Editing a minibinder against an archaeal MoaD/ThiS family protein

Our target is a MoaD/ThiS family protein from unclassified Euryarchaeota.

Target sequence: MLQADGSRDVQETRGMGDASGGSIEVYVPYPLRGLTNGIGTVEIRAADLGQAIAELNRRFPGLAYRILDDQGRLRRFVNAFVNDEPVSHLSPNDVPLRTGDVVTILPSVAGG

Starting binder: MLTEEKLKEVMEEFGFDPYIVHIIFKQFREKGKSLRDAVNYVIEMVSEAPDEEKAEKAAKKLEELLQ

Modelled complex:
């Protein structure tokens, strides 16, 4: 019997295109916790920040609208961090994530 | 009265996660903003928490730190 572990193959492992992603945590700021029923940290599997926000929105509808504009970029009044490093200047899809990463979403100082 | 340690104590007293104080202060410092500005930001965030009674009590206590 061939080992069908399927971890092979070009279709599932592609550096930047790795869709399987890692298991990460997303910290949801207090103003958004009405959409999560008060949950402050959500575990998500995602390969990048854009996927993390999409998965967060799938579980708690409405969160992506609060975090992203219609082009998939972080809204001006939203800051994002990966392990305390700011990533708000990057497109979410250009921010890779790995197992154990912590994403923190906070309202921007300028936005209120 | 207005210290980072005191702010964290108030956050914990009302069941809020004091970790956000660290991130907020770091960001405000990088932008050249004052500690008072950071505390006002925390007050606004706490005031919008879903548990309205908890939020009101915490915000009122935090505002006293600014007096």
């Amino acid at each position: 019997m061939l080992q069908a572990d399927g971890s092979r193959d070009v279709q599932e492992t592609r550096g930047m295109g790795d869709a399987s992603g890692g298991s990460i945590e997303v910290y949801v700021p207090y103003p958004l916790r009405g959409l999560t029923n008060g949950i402050g940290t959500v575990e998500i599997r995602a390969a990048d920040l854009g996927q993390a926000i999409a998965e967060l929105n799938r579980r708690f509808p409405g969160l992506a609208y609060r975090i992203l504009d219609d082009q998939g970029r972080l809204r001006r009044f939203v800051n994002a961090f990966v392990n305390d490093e700011p990533v708000s200047h990057l497109s979410p899809n250009d921010v890779p994530l790995r197992t154990g990463d912590v994403v923190t979403i906070l309202p921007s100082v300028a936005g209120g | 009265m207005l210290t980072e340690e005191k702010l964290k104590e108030v956050m914990e007293e009302f069941g809020f996660d004091p970790y956000i104080v660290h991130i907020i202060f770091k960001q405000f410092r990088e932008k050249g903003k004052s500690l008072r500005d950071a505390v006002n930001y925390v007050i606004e965030m706490v005031s919008e928490a879903p548990d309205e009674e908890k939020a009101e009590k915490a915000a009122k206590k935090l505002e006293e730190l600014l007096q």

The structures and effects we discuss are computed rather than measured, so real binding may differ.

We begin with M45Q, in the binder's third helix, and in silico its affinity improves over the starting design. With methionine, the binder has no reliable placement on the target. With glutamine it settles, and Q45 rests against the target's P31 and P107. A neutral polar tip may suit this spot better than a greasy one. This mutant becomes our incumbent, the best design so far.

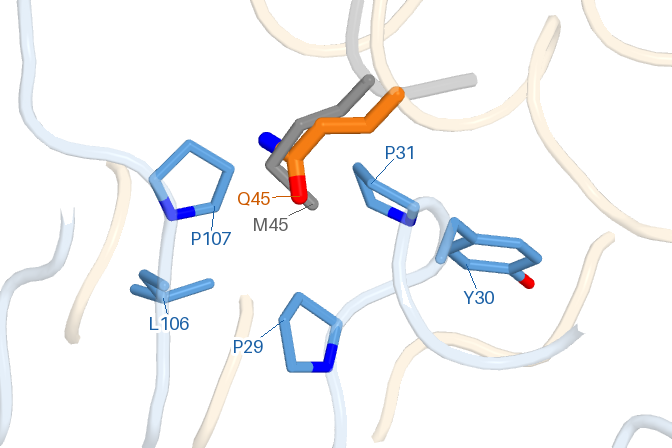
M45Q near target Y30, P31 and P107, with the old side chain gray, the new one orange and target residues blue. The close-ups each come from a single predicted structure, whose polar contacts are dashed; the description keeps to bonds found in a majority of the models.

Next comes F14D+I23L+Y41E+E48K, and the predicted verdict is a badly impaired binder. In the incumbent, F14 makes a backbone hydrogen bond to target Y30, I23 lies against target F81 and D84, Y41 engages target P107 and V109, and E48 touches target P31. The mutant has no dependable pose. Trading aromatic rings for acids could be costly, but we cannot single out an edit.

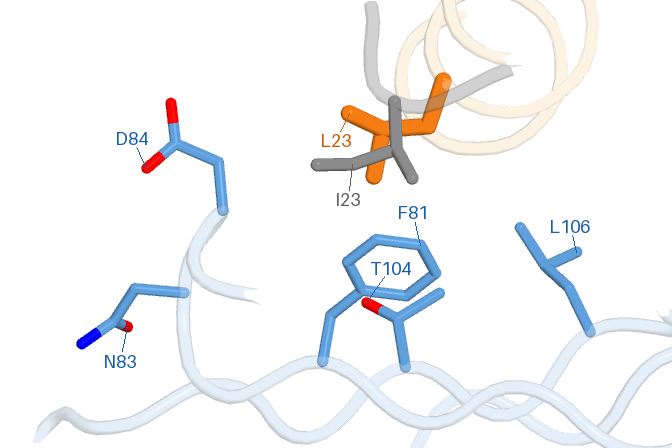
I23L, overlaid on the earlier pose, near target F81, D84 and T104.

Carrying F14I, the binder is expected to bind better than the incumbent. This first-helix position gives up its backbone hydrogen bond to target Y30, and isoleucine only grazes that residue. The contacts don't explain the gain, but we keep the edit.

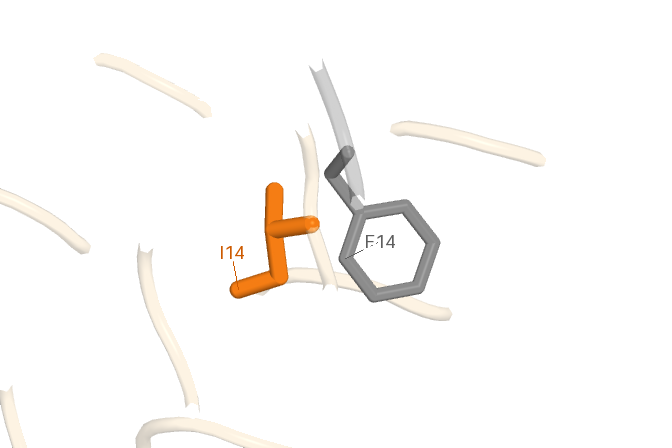
F14I, with no target residue close enough to draw.

For I20V+E48Q, computed affinity improves over the incumbent. In the second helix, the smaller V20 still lies against target Y27, and in the third, Q48 still meets target P31, now without a charge. The binder's I23 also gains contact with target T104. Perhaps trimming position 20 lets the helix sit closer, though either edit could be responsible. Both carry forward.

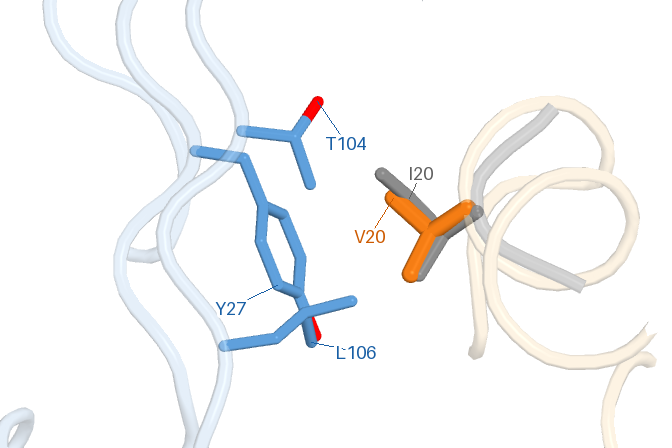
I20V near target Y27, T104 and L106.

On Q45R, the prediction is a severely impaired binder. Q45 has been nestling among target Y30, P31 and P107, and with arginine no convincing pose remains. A longer, charged side chain probably fits poorly among those rings. The glutamine stays.

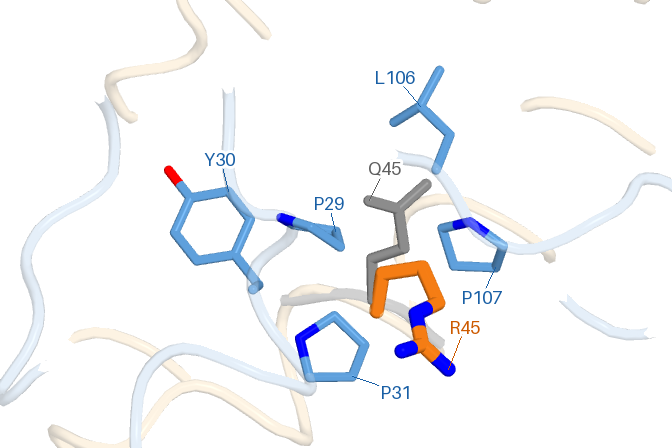
Q45R, overlaid on the earlier pose, near target Y30, P31 and P107.

With Y41W+P50T, the binder is predicted to bind far worse than the incumbent. Tryptophan still covers target P107 and V109, but the hydrogen bond moves from the backbone of P107 to that of S108. In a binder loop, P50 touches target R33 and G34, whereas threonine reaches only G34. The binder's K31 also loses target V109, while its K33 gains target A110. The interface seems to shift, and we cannot say which edit costs more.

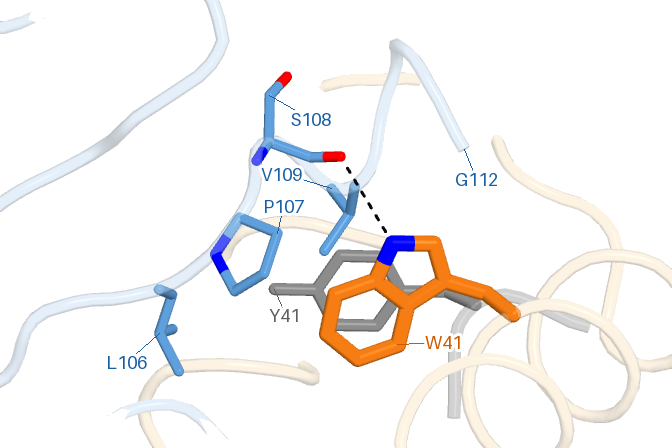
Y41W near target P107, S108 and V109.

Now I14Y, whose modelled affinity falls far below the incumbent's. Isoleucine only brushes target Y30, yet with tyrosine the binder has no trustworthy placement. Since isoleucine also beat phenylalanine, an aromatic ring may be too bulky here.

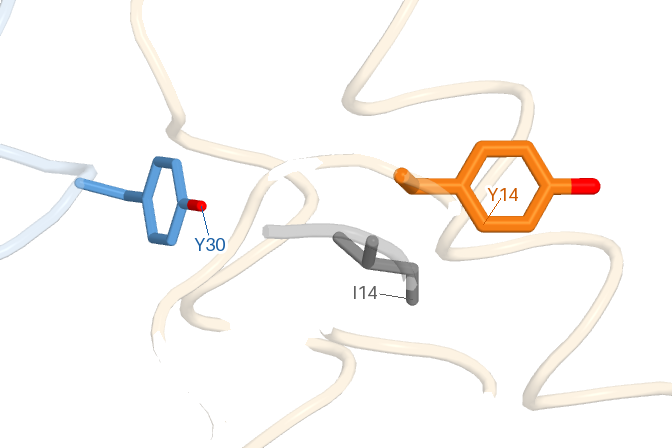
I14Y, overlaid on the earlier pose, near target Y30.

The predicted verdict on Q27N+K31Q, both in the second helix, is a much weaker binder. Q27 hydrogen-bonds to target N79 and lies against target F81 and V109, while the shorter asparagine keeps only F81. K31 rests on target V109, which glutamine scarcely reaches. Both edits shorten a side chain, so lost reach is a plausible cause.

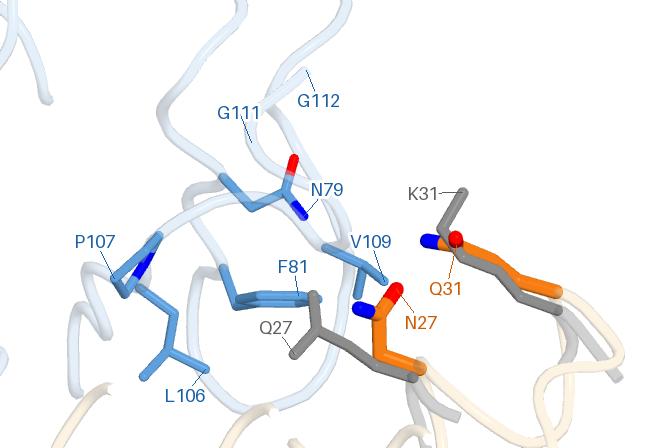
Q27N+K31Q near target N79, F81 and V109.

Carrying F16I, the binder is expected to bind far worse than the incumbent. From the loop before the second helix, F16 packs against target Y30. Isoleucine leaves that partner and only skims target V109, and the binder's I24 loses target L106. This single edit suggests that ring-against-ring packing helps hold the binder in place.

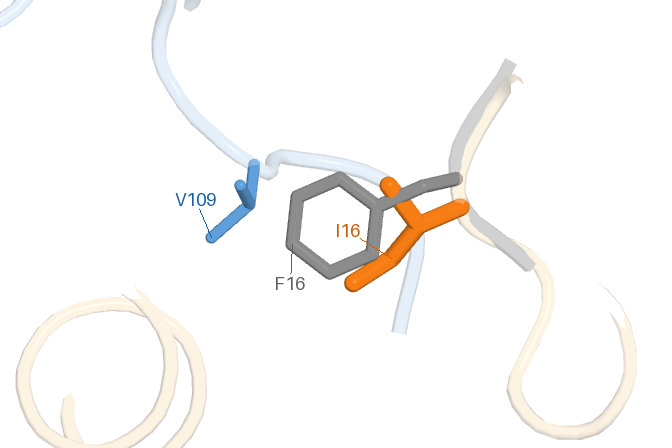
F16I, with the old binder overlaid on the new pose, near target V109.

For F16V+Q48N, in silico affinity drops steeply from the incumbent's. F16 and Q48 lie against target Y30 and P31 respectively, and with both shortened there is no reliable pose. Losing the ring might be enough, given F16I, but the asparagine may contribute.

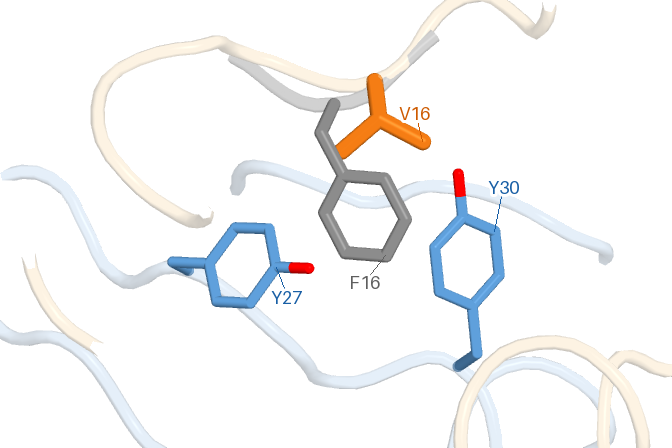
F16V, overlaid on the earlier pose, near target Y27 and Y30.

For I23P, the computed verdict is a greatly impaired binder. I23 sits against target F81, D84 and T104, and the proline mutant finds no settled placement. Proline offers less hydrophobic surface and cannot donate the backbone hydrogen bond a helix needs, so it probably harms both the contact and the second helix.

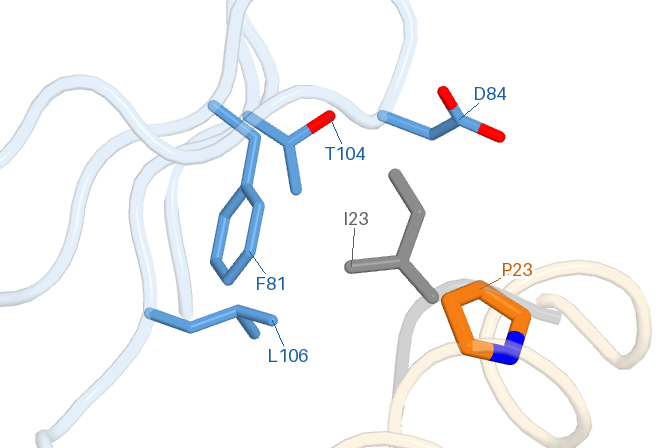
I23P, overlaid on the earlier pose, near target F81, D84 and T104.

With K26R+K33G, the binder is predicted to bind worse than the incumbent. Arginine at 26, in the second helix, preserves lysine's salt bridge to target D84 and its hydrogen bond to that residue's backbone. Loop residue K33 lies against target V109 and hydrogen-bonds to the backbone of target A110, whereas glycine makes no lasting contact. That makes K33G the likelier cause, though it is not tested alone.

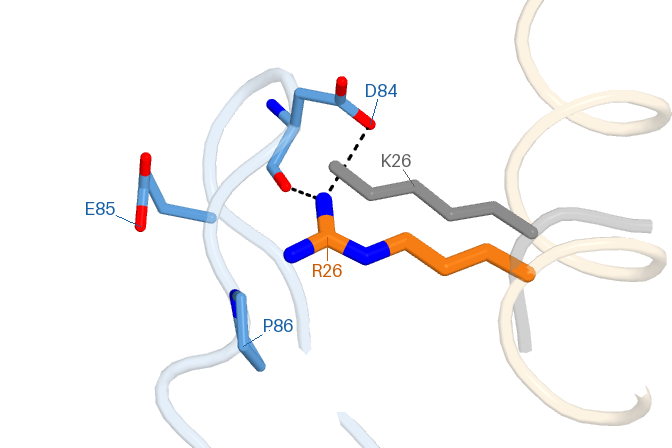
K26R near target D84, E85 and P86.

We turn to Y19R, whose modelled affinity improves over the incumbent. Early in the second helix, tyrosine touches target N83 and V102 and hydrogen-bonds to the backbone of target D84. Arginine keeps only V102 from that set, but adds a salt bridge to target E25. A positive charge appears to suit this acidic region, and the mutant takes over.

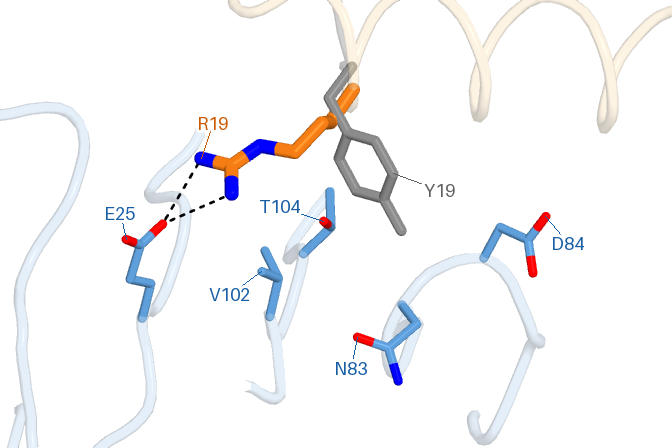
Y19R near target E25, D84 and V102.

We meet I14Y on this new background, and the predicted verdict is an impaired binder. Where isoleucine hardly touches target Y30, position 14 now makes a backbone hydrogen bond to it, as it did with phenylalanine. Both aromatics have that bond and both trail isoleucine, so a hydrogen bond alone is no guarantee of improvement.

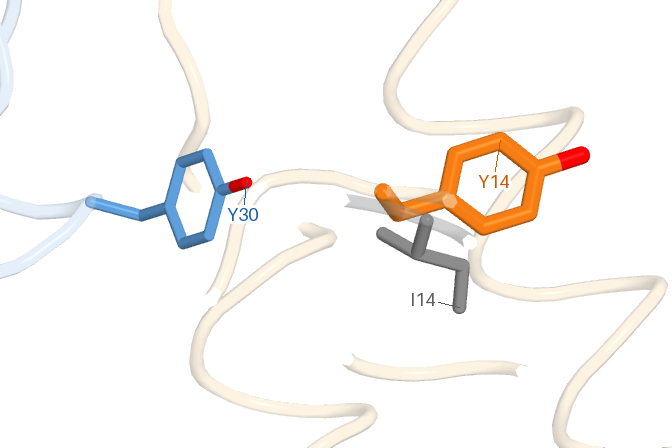
I14Y near target Y30.

Carrying R19M+F28S+Y41E+V46I, the binder is expected to bind far worse than the incumbent, and it has no dependable pose. Methionine cannot make R19's salt bridge to target E25. Serine removes the F28 ring from target V109, glutamate removes the Y41 ring from target P107 and V109, and isoleucine adds bulk where V46 meets target Y30. Any of these could contribute.

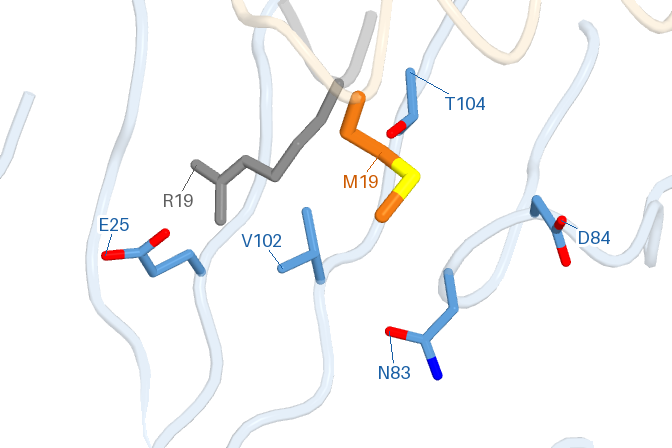
R19M near target E25, D84 and V102.

For D17P+H22R+K26R+K54F, computed affinity improves over the incumbent. Neither D17, in a loop, nor K54, in the fourth helix, holds a lasting target contact, but P17 now lies against target Y27 and F54 against target Y30. At binder position 22, a hydrogen bond to target D84 becomes a salt bridge. R26 keeps the hydrogen bond to D84's backbone, while its salt bridge moves from D84 to target E85. The binder's R19 switches from target E25 to D84. Added ring packing and charge pairing may both help, and we keep the edits as a set.

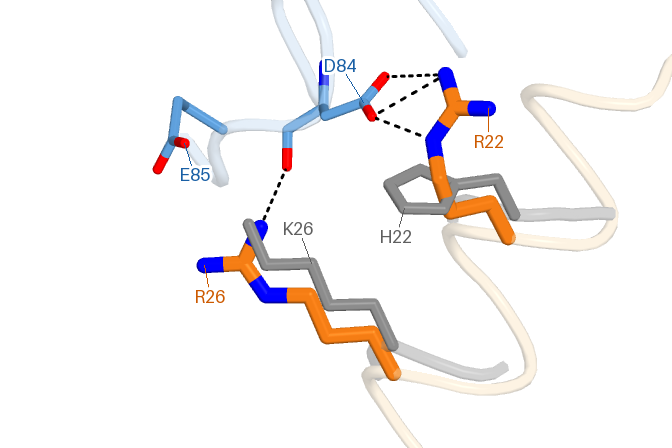
H22R and K26R near target D84 and E85.

That mutant is our overall best. It carries F14I+D17P+Y19R+I20V+H22R+K26R+M45Q+E48Q+K54F, has a confidently modelled interface, and is predicted to bind far better than the start.

Final binder: MLTEEKLKEVMEEIGFPPRVVRIIFRQFREKGKSLRDAVNYVIEQVSQAPDEEFAEKAAKKLEELLQ

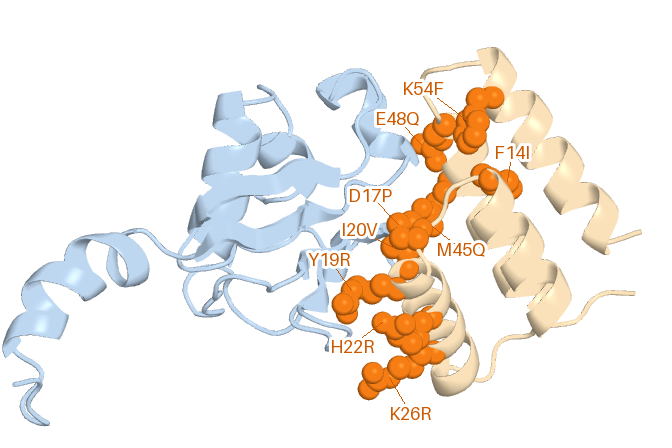
The final complex, with the target pale blue, the binder pale orange and side chains that differ from the start as orange spheres.

So what does this target want? The predictions favor nonpolar cover for its exposed rings: binder F16, V46, A49 and F54 around target Y30, P17 and V20 on target Y27, and I23 against target F81. They favor positive side chains, here arginines at binder positions 19, 22 and 26, facing target D84 and E85. Beside target P31, they favor neutral glutamine at binder position 45, with another at 48.

Around target N79, P107 and V109, the favored designs retain the reach of binder Q27, K31 and K33 and the rings of F28 and Y41, with P50 near target R33 and G34, although these positions are only tested in combination. The clearest things to avoid, according to the single-edit predictions, are an aromatic at binder position 14, losing the ring at 16, proline at 23, and methionine or arginine at 45.